# Side-chain recognition between a minibinder and a bacterial dUTP diphosphatase

The target was a bacterial dUTP diphosphatase.

Target sequence: MTEDAPVLRVKRLRPGARLPTRATEGAAGLDLYACLDGDLTLGPDPVLVPTGIAIELPPGYEAQVRPRSGLSAQGVAVAFGTIDADYRGEVLVTMYTVGTRPPHTVHHGDRIAQLVVARVESPLVQEADELSSTARGPGGHGSTGR

Starting binder sequence: GPNLQQLSQMELIREVQAEGMNRAEFEEFIERKRAEFRAAGQDRQFVAFRREAELTYRQLKAMQ

Backbone model:
Amino acid sequence: MTEDAPVLRVKRLRPGARLPTRATEGAAGLDLYACLDGDLTLGPDPVLVPTGIAIELPPGYEAQVRPRSGLSAQGVAVAFGTIDADYRGEVLVTMYTVGTRPPHTVHHGDRIAQLVVARVESPLVQEADELSSTARGPGGHGSTGR
Amino acid sequence: GPNLQQLSQMELIREVQAEGMNRAEFEEFIERKRAEFRAAGQDRQFVAFRREAELTYRQLKAMQ
């Protein structure tokens, strides 16, 4: 761990809940796990899948729930969601199958989504008469439209 | 229970899945939600919701 790494605090709300884990070394996202009493069948109508955890973000951070690519390839979708810094309830993941894809069963302990914890800056807004040039243009470079 | 952001995402998903939703219909949906979030005193939460709804909409369109 770096000496300046932010800390995500996690509370288990139920005994079967699993803490988020890094998907691979160096990955940006943490795996989220379903915490279920029994299997849950997904269809096209979205449902909230519980994780059994609550989180506390460090100051200046947000968390986003994102799909896992393997589930997306199977036609199982996760709605993108932002977890507000002051939210202390159970992290719930909205899941559904797309279109006419077959039903999908979620088992307790399945990896259902990724959680990305990222710093959010709050810049001051300043009006400017001009903006600086960049290599990209079109206002500055490489454009035939000048 | 679910909060306004989650309920609104579920509503979006249901509408796109049931009947489809072109870009104009999506923008109308967003404007209706802007008013709803404002009435609930959740203008800040609406900013996050709009970003998430855009991503959800694009994901659904790409997977269909």

All structures and changes in binding described here were predicted by computation, and none was measured in the laboratory.

## Helix 1 and the target's D45–L48 segment

The first mutant combined M10->L and R14->G in binder helix 1 and was predicted to bind much more weakly than the starting design, the initial reference. Leucine preserved methionine's contacts with target P46 and L48, but glycine lost arginine's salt bridge to target D45 and only grazed P46. The missing charge and glycine's poor helix propensity are plausible causes, although neither substitution was tested alone.

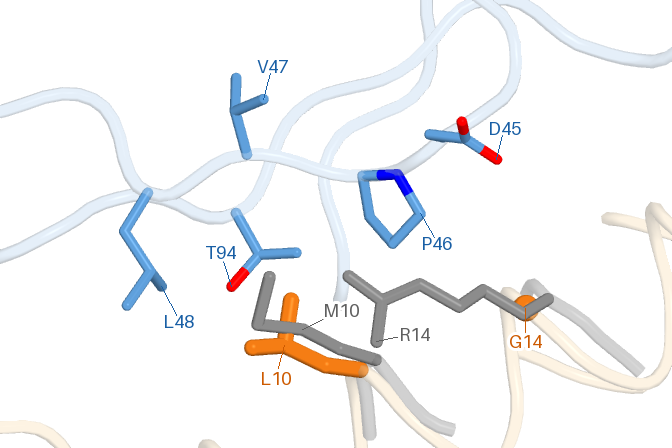
Binder M10->L and R14->G near target D45, P46 and L48, with old side chains gray, new ones orange and target residues blue. In every panel, a dashed line is a polar contact in that particular model; the text follows the consensus of the predictions, so the two can differ.

## Helix 3 along target F80–D84 and Y96–V98

The pair L55->D and L60->P was strongly disfavored by the calculation. In the reference, binder L55 lay against target F80, and L60 against target Y96 and V98. The mutant could not be placed reliably. A charge beside an aromatic ring and a proline within a helix could each be responsible.

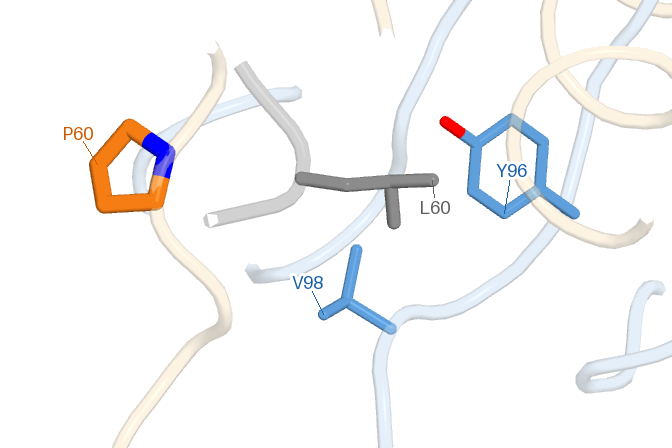
Binder L60->P, superimposed on the reference pose, with target Y96 and V98.

With R44->K and L60->N, predicted affinity was also far lower. No dependable binding mode emerged, leaving the fate of binder R44's salt bridge to target D84 unknown. Since lysine conserves the charge, suspicion falls more on the polar replacement for L60.

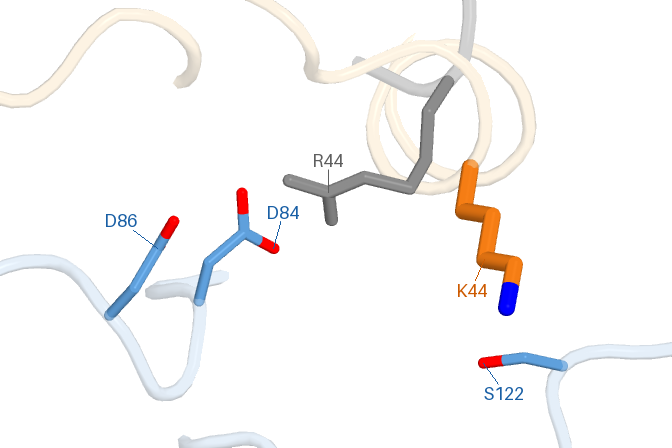
Binder R44->K with target D84, D86 and S122.

The mutant carrying E19->S and Q45->K ranked better and became the reference. Binder position 19 had no persistent contact in either form. Q45 had only brushed target D84, whereas K45 formed a salt bridge to it, and binder R44 gave up its own. Position 45 may present a positive charge to this carboxylate more effectively, though a contribution from S19 cannot be excluded.

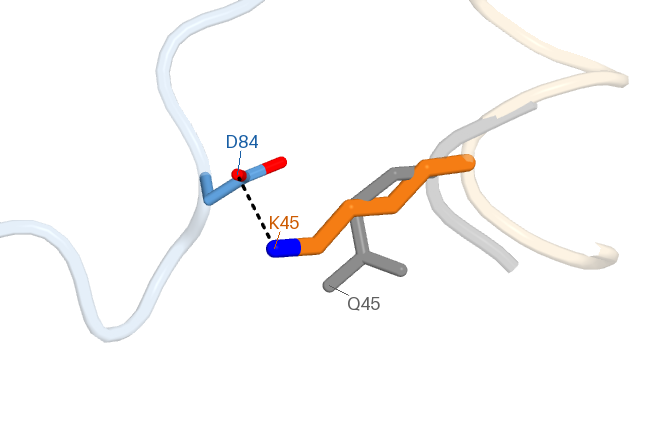
Binder Q45->K with target D84.

A48->N was predicted to be neutral and was not retained. Asparagine rested against target T82, which alanine scarcely reached, but the added contact brought no evident advantage.

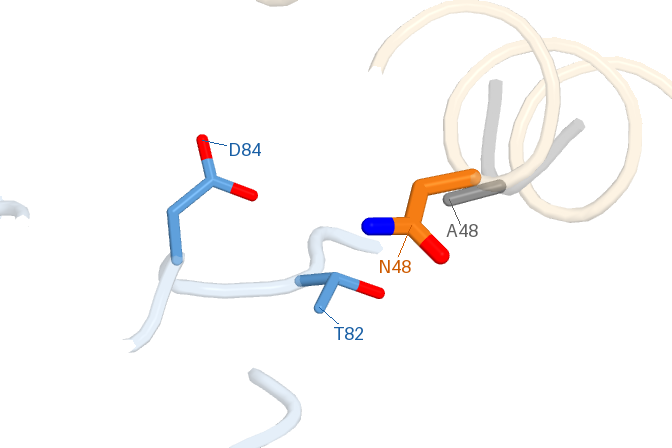
Binder A48->N with target T82 and D84.

Together, E52->H and L55->V ranked far worse. Binder E52 had lain along target F80, G81 and T82, hydrogen bonding to both the backbone and side chain of T82. Histidine kept only the F80 contact, and valine lost leucine's hold on that ring. Binder R51, Q59 and L60 also lost contacts with target T82, F80 and Y96, respectively, suggesting that much of helix 3 had loosened.

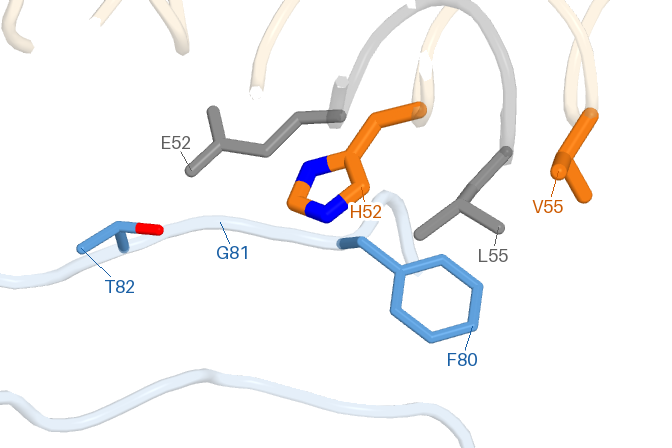
Binder E52->H and L55->V with target F80, G81 and T82.

## The patch around target S72, G75 and V98

The combination of M10->V and M63->L was predicted to be strongly deleterious. Valine still touched target P46 but no longer L48. Binder M63 had spanned target S72, G75 and V98, of which leucine reached only V98, and binder Q59 parted from target F80. Methionine's long, flexible chain may cover surfaces that shorter, branched residues cannot.

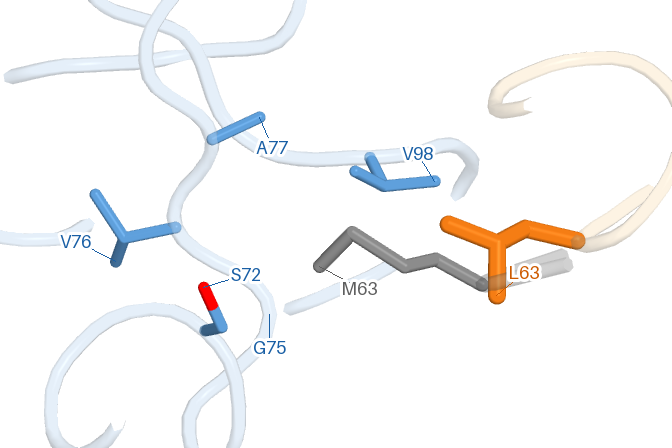
Binder M63->L with target S72, G75 and V98.

When M63->L was paired with T56->M instead, the mutant was predicted to bind more weakly than the reference. M56 settled against target A79 and F80, which threonine had only skimmed, but L63 again reached just target V98. Binder R51 lost its hydrogen bond to target T82, while E52 and Q59 lost packing against target T82 and F80, respectively. Any benefit at position 56 apparently failed to offset these losses.

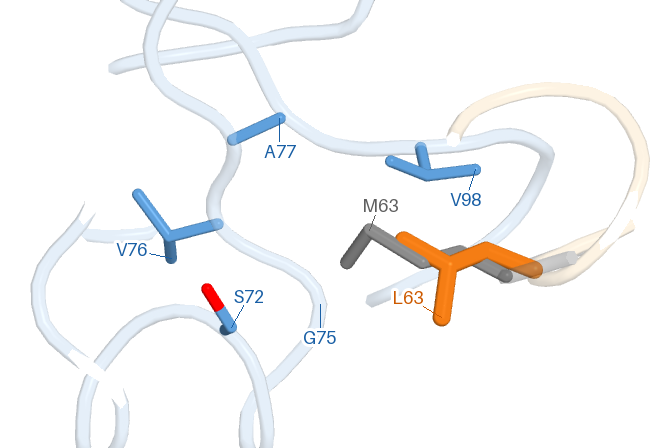
Binder M63->L beside target S72, G75, A77 and V98.

## The target backbone from V78 to T82

E52->T left predicted affinity about the same, and the reference was kept. Threonine stayed against target F80 and G81 but made neither of glutamate's hydrogen bonds to T82. Binder R51 also released T82, while binder Q5 gained a hydrogen bond to target D84. The T82 bonds thus appeared dispensable, or at least replaceable.

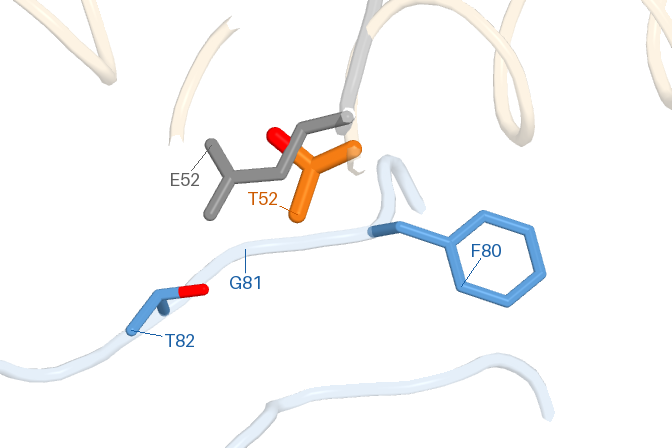
Binder E52->T with target F80, G81 and T82.

T56->N was favored by the calculation and was carried into the new reference. Where threonine had made only glancing contact, asparagine fitted against target A79 and F80 and hydrogen bonded to the F80 backbone, which binder Q9 ceased to do. Binder Q59 gained a hydrogen bond to the backbone of target V78, and binder Q64 met target V98. A compact amide seems well suited here, pairing with exposed backbone while letting its neighbors approach.

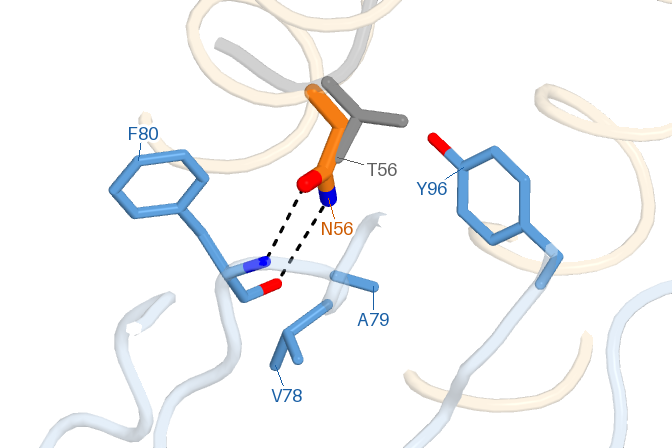
Binder T56->N with target V78, A79, F80 and Y96.

E52->F lowered predicted affinity sharply. The binder shifted, and phenylalanine lay against target L48 instead of the F80–T82 stretch. Binder R51 and L60 lost their respective contacts with target T82 and V98. Because threonine had been tolerated without the T82 hydrogen bonds, the ring's bulk is the likelier explanation.

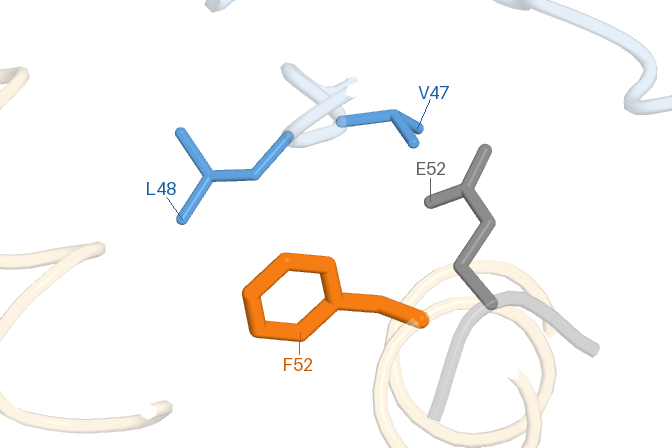
Binder E52->F with target V47 and L48, the reference binder superimposed on the new pose.

## The surface around target Y96 and V98

The mutant with I13->F and Q17->M ranked far worse, and its position on the target was uncertain. In the reference, binder I13 contacted target P46 and Y96, while Q17 touched Y96 and hydrogen bonded to the backbone of target P44, T97 and G99. Methionine cannot reproduce that amide network, and phenylalanine may crowd the site, but the two effects were not separated.

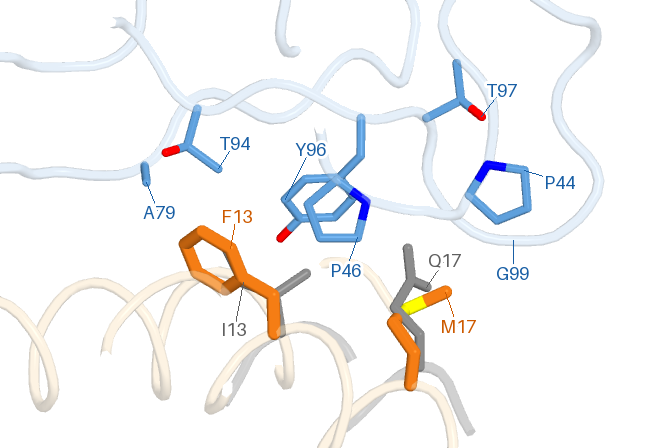
Binder I13->F and Q17->M with target P44, P46, Y96, T97 and G99.

Introducing M10->R and M63->E was predicted to weaken binding greatly, and no reliable complex resulted. Binder M10 had covered target P46 and L48. M63 had covered target S72, G75, A77 and V98, with a backbone hydrogen bond to R101. Charged groups probably suit these largely nonpolar patches poorly, since burying a charge strips away its water.

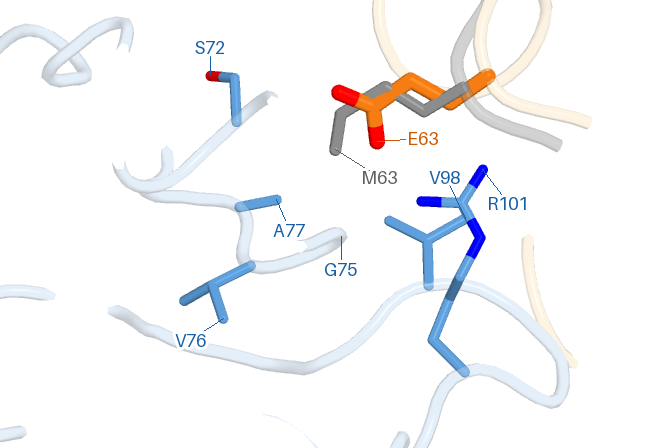
Binder M63->E, superimposed on the reference pose, with target S72, G75, A77, V98 and R101.

## The middle of helix 3 opposite target F80 and T82

E52->R with Q64->R was heavily disfavored by the calculation. Binder E52 had engaged target F80–T82 and binder Q64 had touched target V98, but the mutant's contacts could not be assigned. A long, positive side chain at position 52 may fit badly, although the terminal substitution could also have contributed.

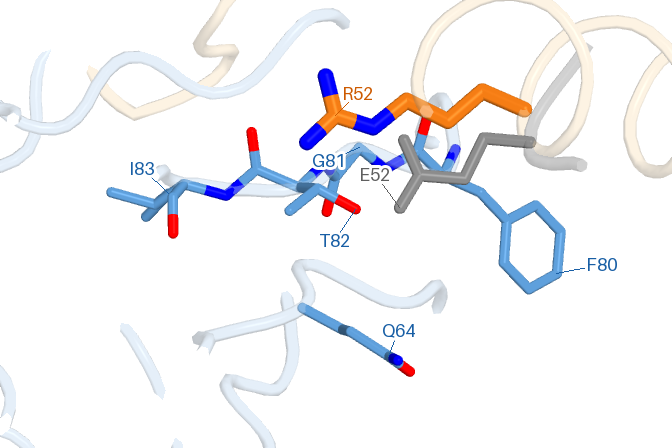
Binder E52->R, superimposed on the reference pose, with target F80, G81, T82 and I83.

For N56->W, predicted affinity was much lower. Tryptophan retained contact with target F80 and a hydrogen bond to its backbone, and binder Q9 regained one too. However, position 56 lost target A79, binder E52 lost target G81, and binder R51 lost both its salt bridge to target E62 and its hydrogen bond to T82. The backbone bond was evidently insufficient, perhaps because the large indole disturbed the surrounding fit.

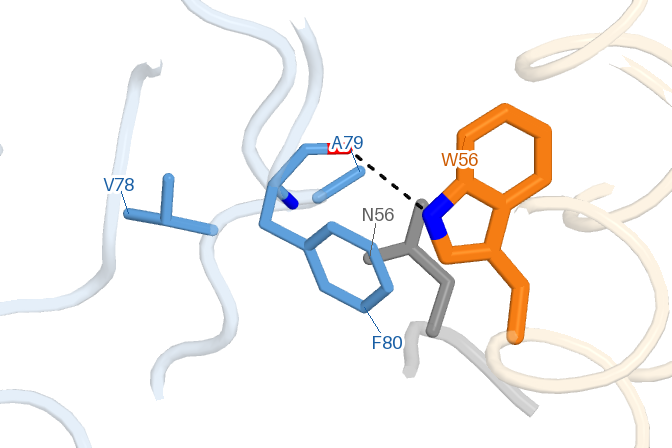
Binder N56->W with target V78, A79 and F80.

A48->T ranked level with the reference and was not adopted. Like asparagine, threonine made fuller contact with target T82 than alanine had. Meanwhile, binder R51 lost its bond to T82 and binder E52 its contact with target F80, so gains and losses may have balanced.

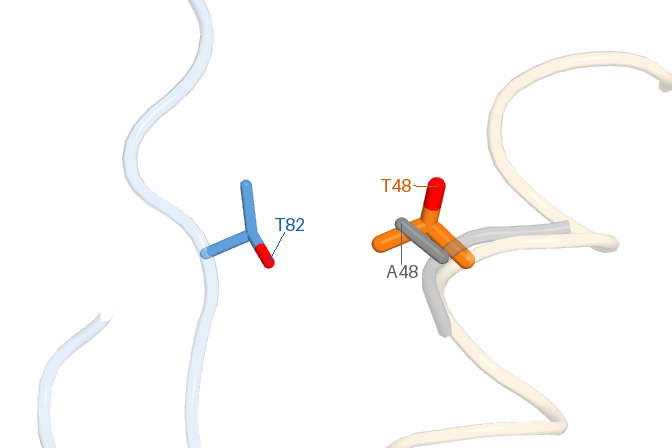
Binder A48->T with target T82.

Combining I13->N with E52->R was predicted to be highly deleterious and left the binding geometry unresolved. Asparagine replaced a hydrophobic group that had faced target P46 and Y96, while arginine reversed the charge and added length beside target T82. Either could explain the result, as R52 was never examined alone.

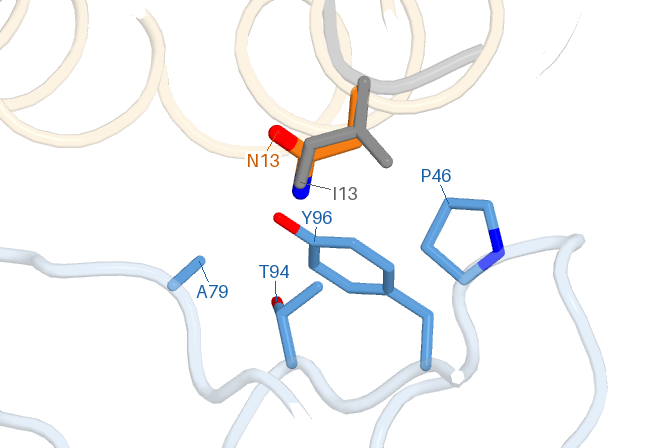
Binder I13->N, superimposed on the reference pose, with target P46, A79, T94 and Y96.

The mutant bearing N3->T and E52->D was predicted to bind more tightly and became the reference. Binder T3 reached target Y87, whereas N3 had lacked a stable partner. D52 no longer packed against target T82 but preserved both hydrogen bonds to it, along with the F80 and G81 contacts. Binder A48 closed onto T82, and binder Q64 left target V98. The shorter acid may let the helix sit closer, but the gain could equally have come from T3.

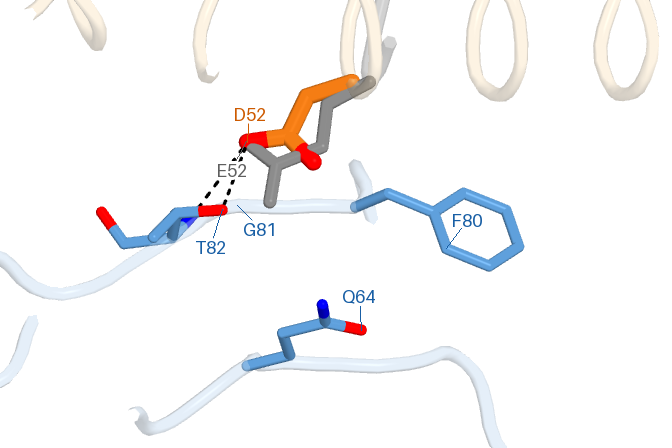
Binder E52->D with target Q64, F80, G81 and T82.

## Helix 1 and the target's P44–P46 loop

R14->L together with Q17->Y ranked far worse than the reference. Leucine touched target D45 and P46 but could not form arginine's salt bridge. Tyrosine leaned on target P44, losing glutamine's backbone hydrogen bonds and its Y96 contact. Binder K45 also lost its bridge to target D84, and L60 its contact with target V98. New contacts from binder Q9 to target A79, F80 and T94 did not compensate, suggesting that this loop needs specific polar partners.

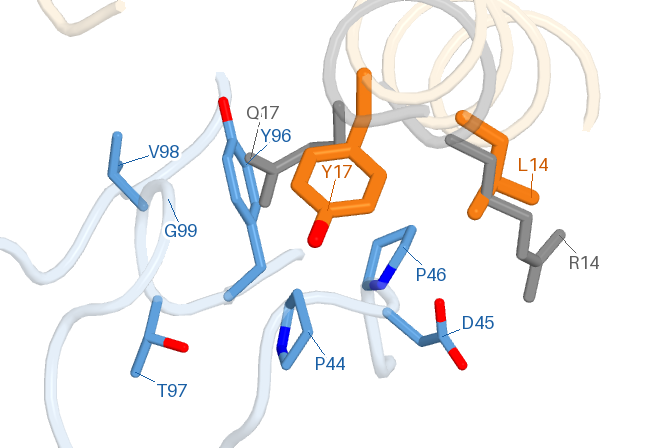
Binder R14->L and Q17->Y with target P44, D45, P46, Y96, T97 and G99.

## The interface as a whole

The best design overall carried N3->T, E19->S, Q45->K, E52->D and T56->N. It ranked far better than the starting design, and its interface was predicted with confidence.

Final binder sequence: GPTLQQLSQMELIREVQASGMNRAEFEEFIERKRAEFRAAGQDRKFVAFRRDAELNYRQLKAMQ

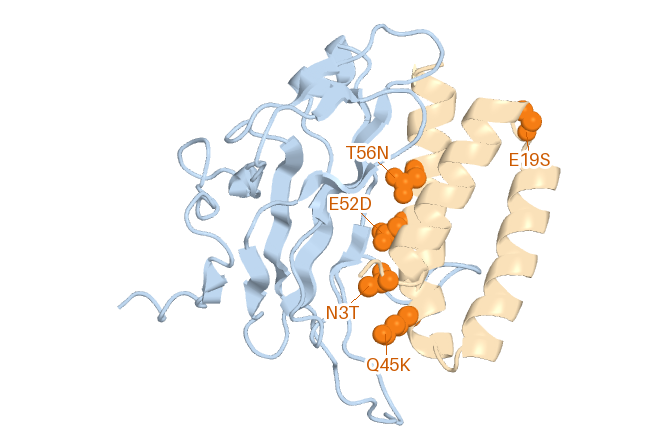
The whole final complex, with the target pale blue, the binder pale orange and side chains that differ from the start as orange spheres.

Along target V78–T82, the predictions favored compact polar side chains. The clearest case was asparagine at binder position 56, the only substitution predicted to be beneficial on its own, with Q59 bonding to the backbone nearby. Position 52 accepted aspartate, glutamate or threonine, and position 48 tolerated alanine, asparagine or threonine. Binder K45 opposite target D84 and T3 opposite target Y87 were favored only as members of pairs.

Around this center, the calculations favored keeping hydrophobic residues: binder M10 and I13 over target P46, L48 and Y96, binder L55 on target F80, and binder L60 and M63 around target V98. They also favored retaining binder R14 opposite target D45 and the Q17 amide against the backbone of target P44, T97 and G99. These preferences all rest on double mutants, so their individual weights remain uncertain.

By these predictions, a binder should avoid bulky aromatic residues at positions 52 and 56. It should probably also avoid arginine at 52, charged or polar groups on the nonpolar patches, shorter branched replacements for the interface methionines, and glycine or proline within the contacting helices.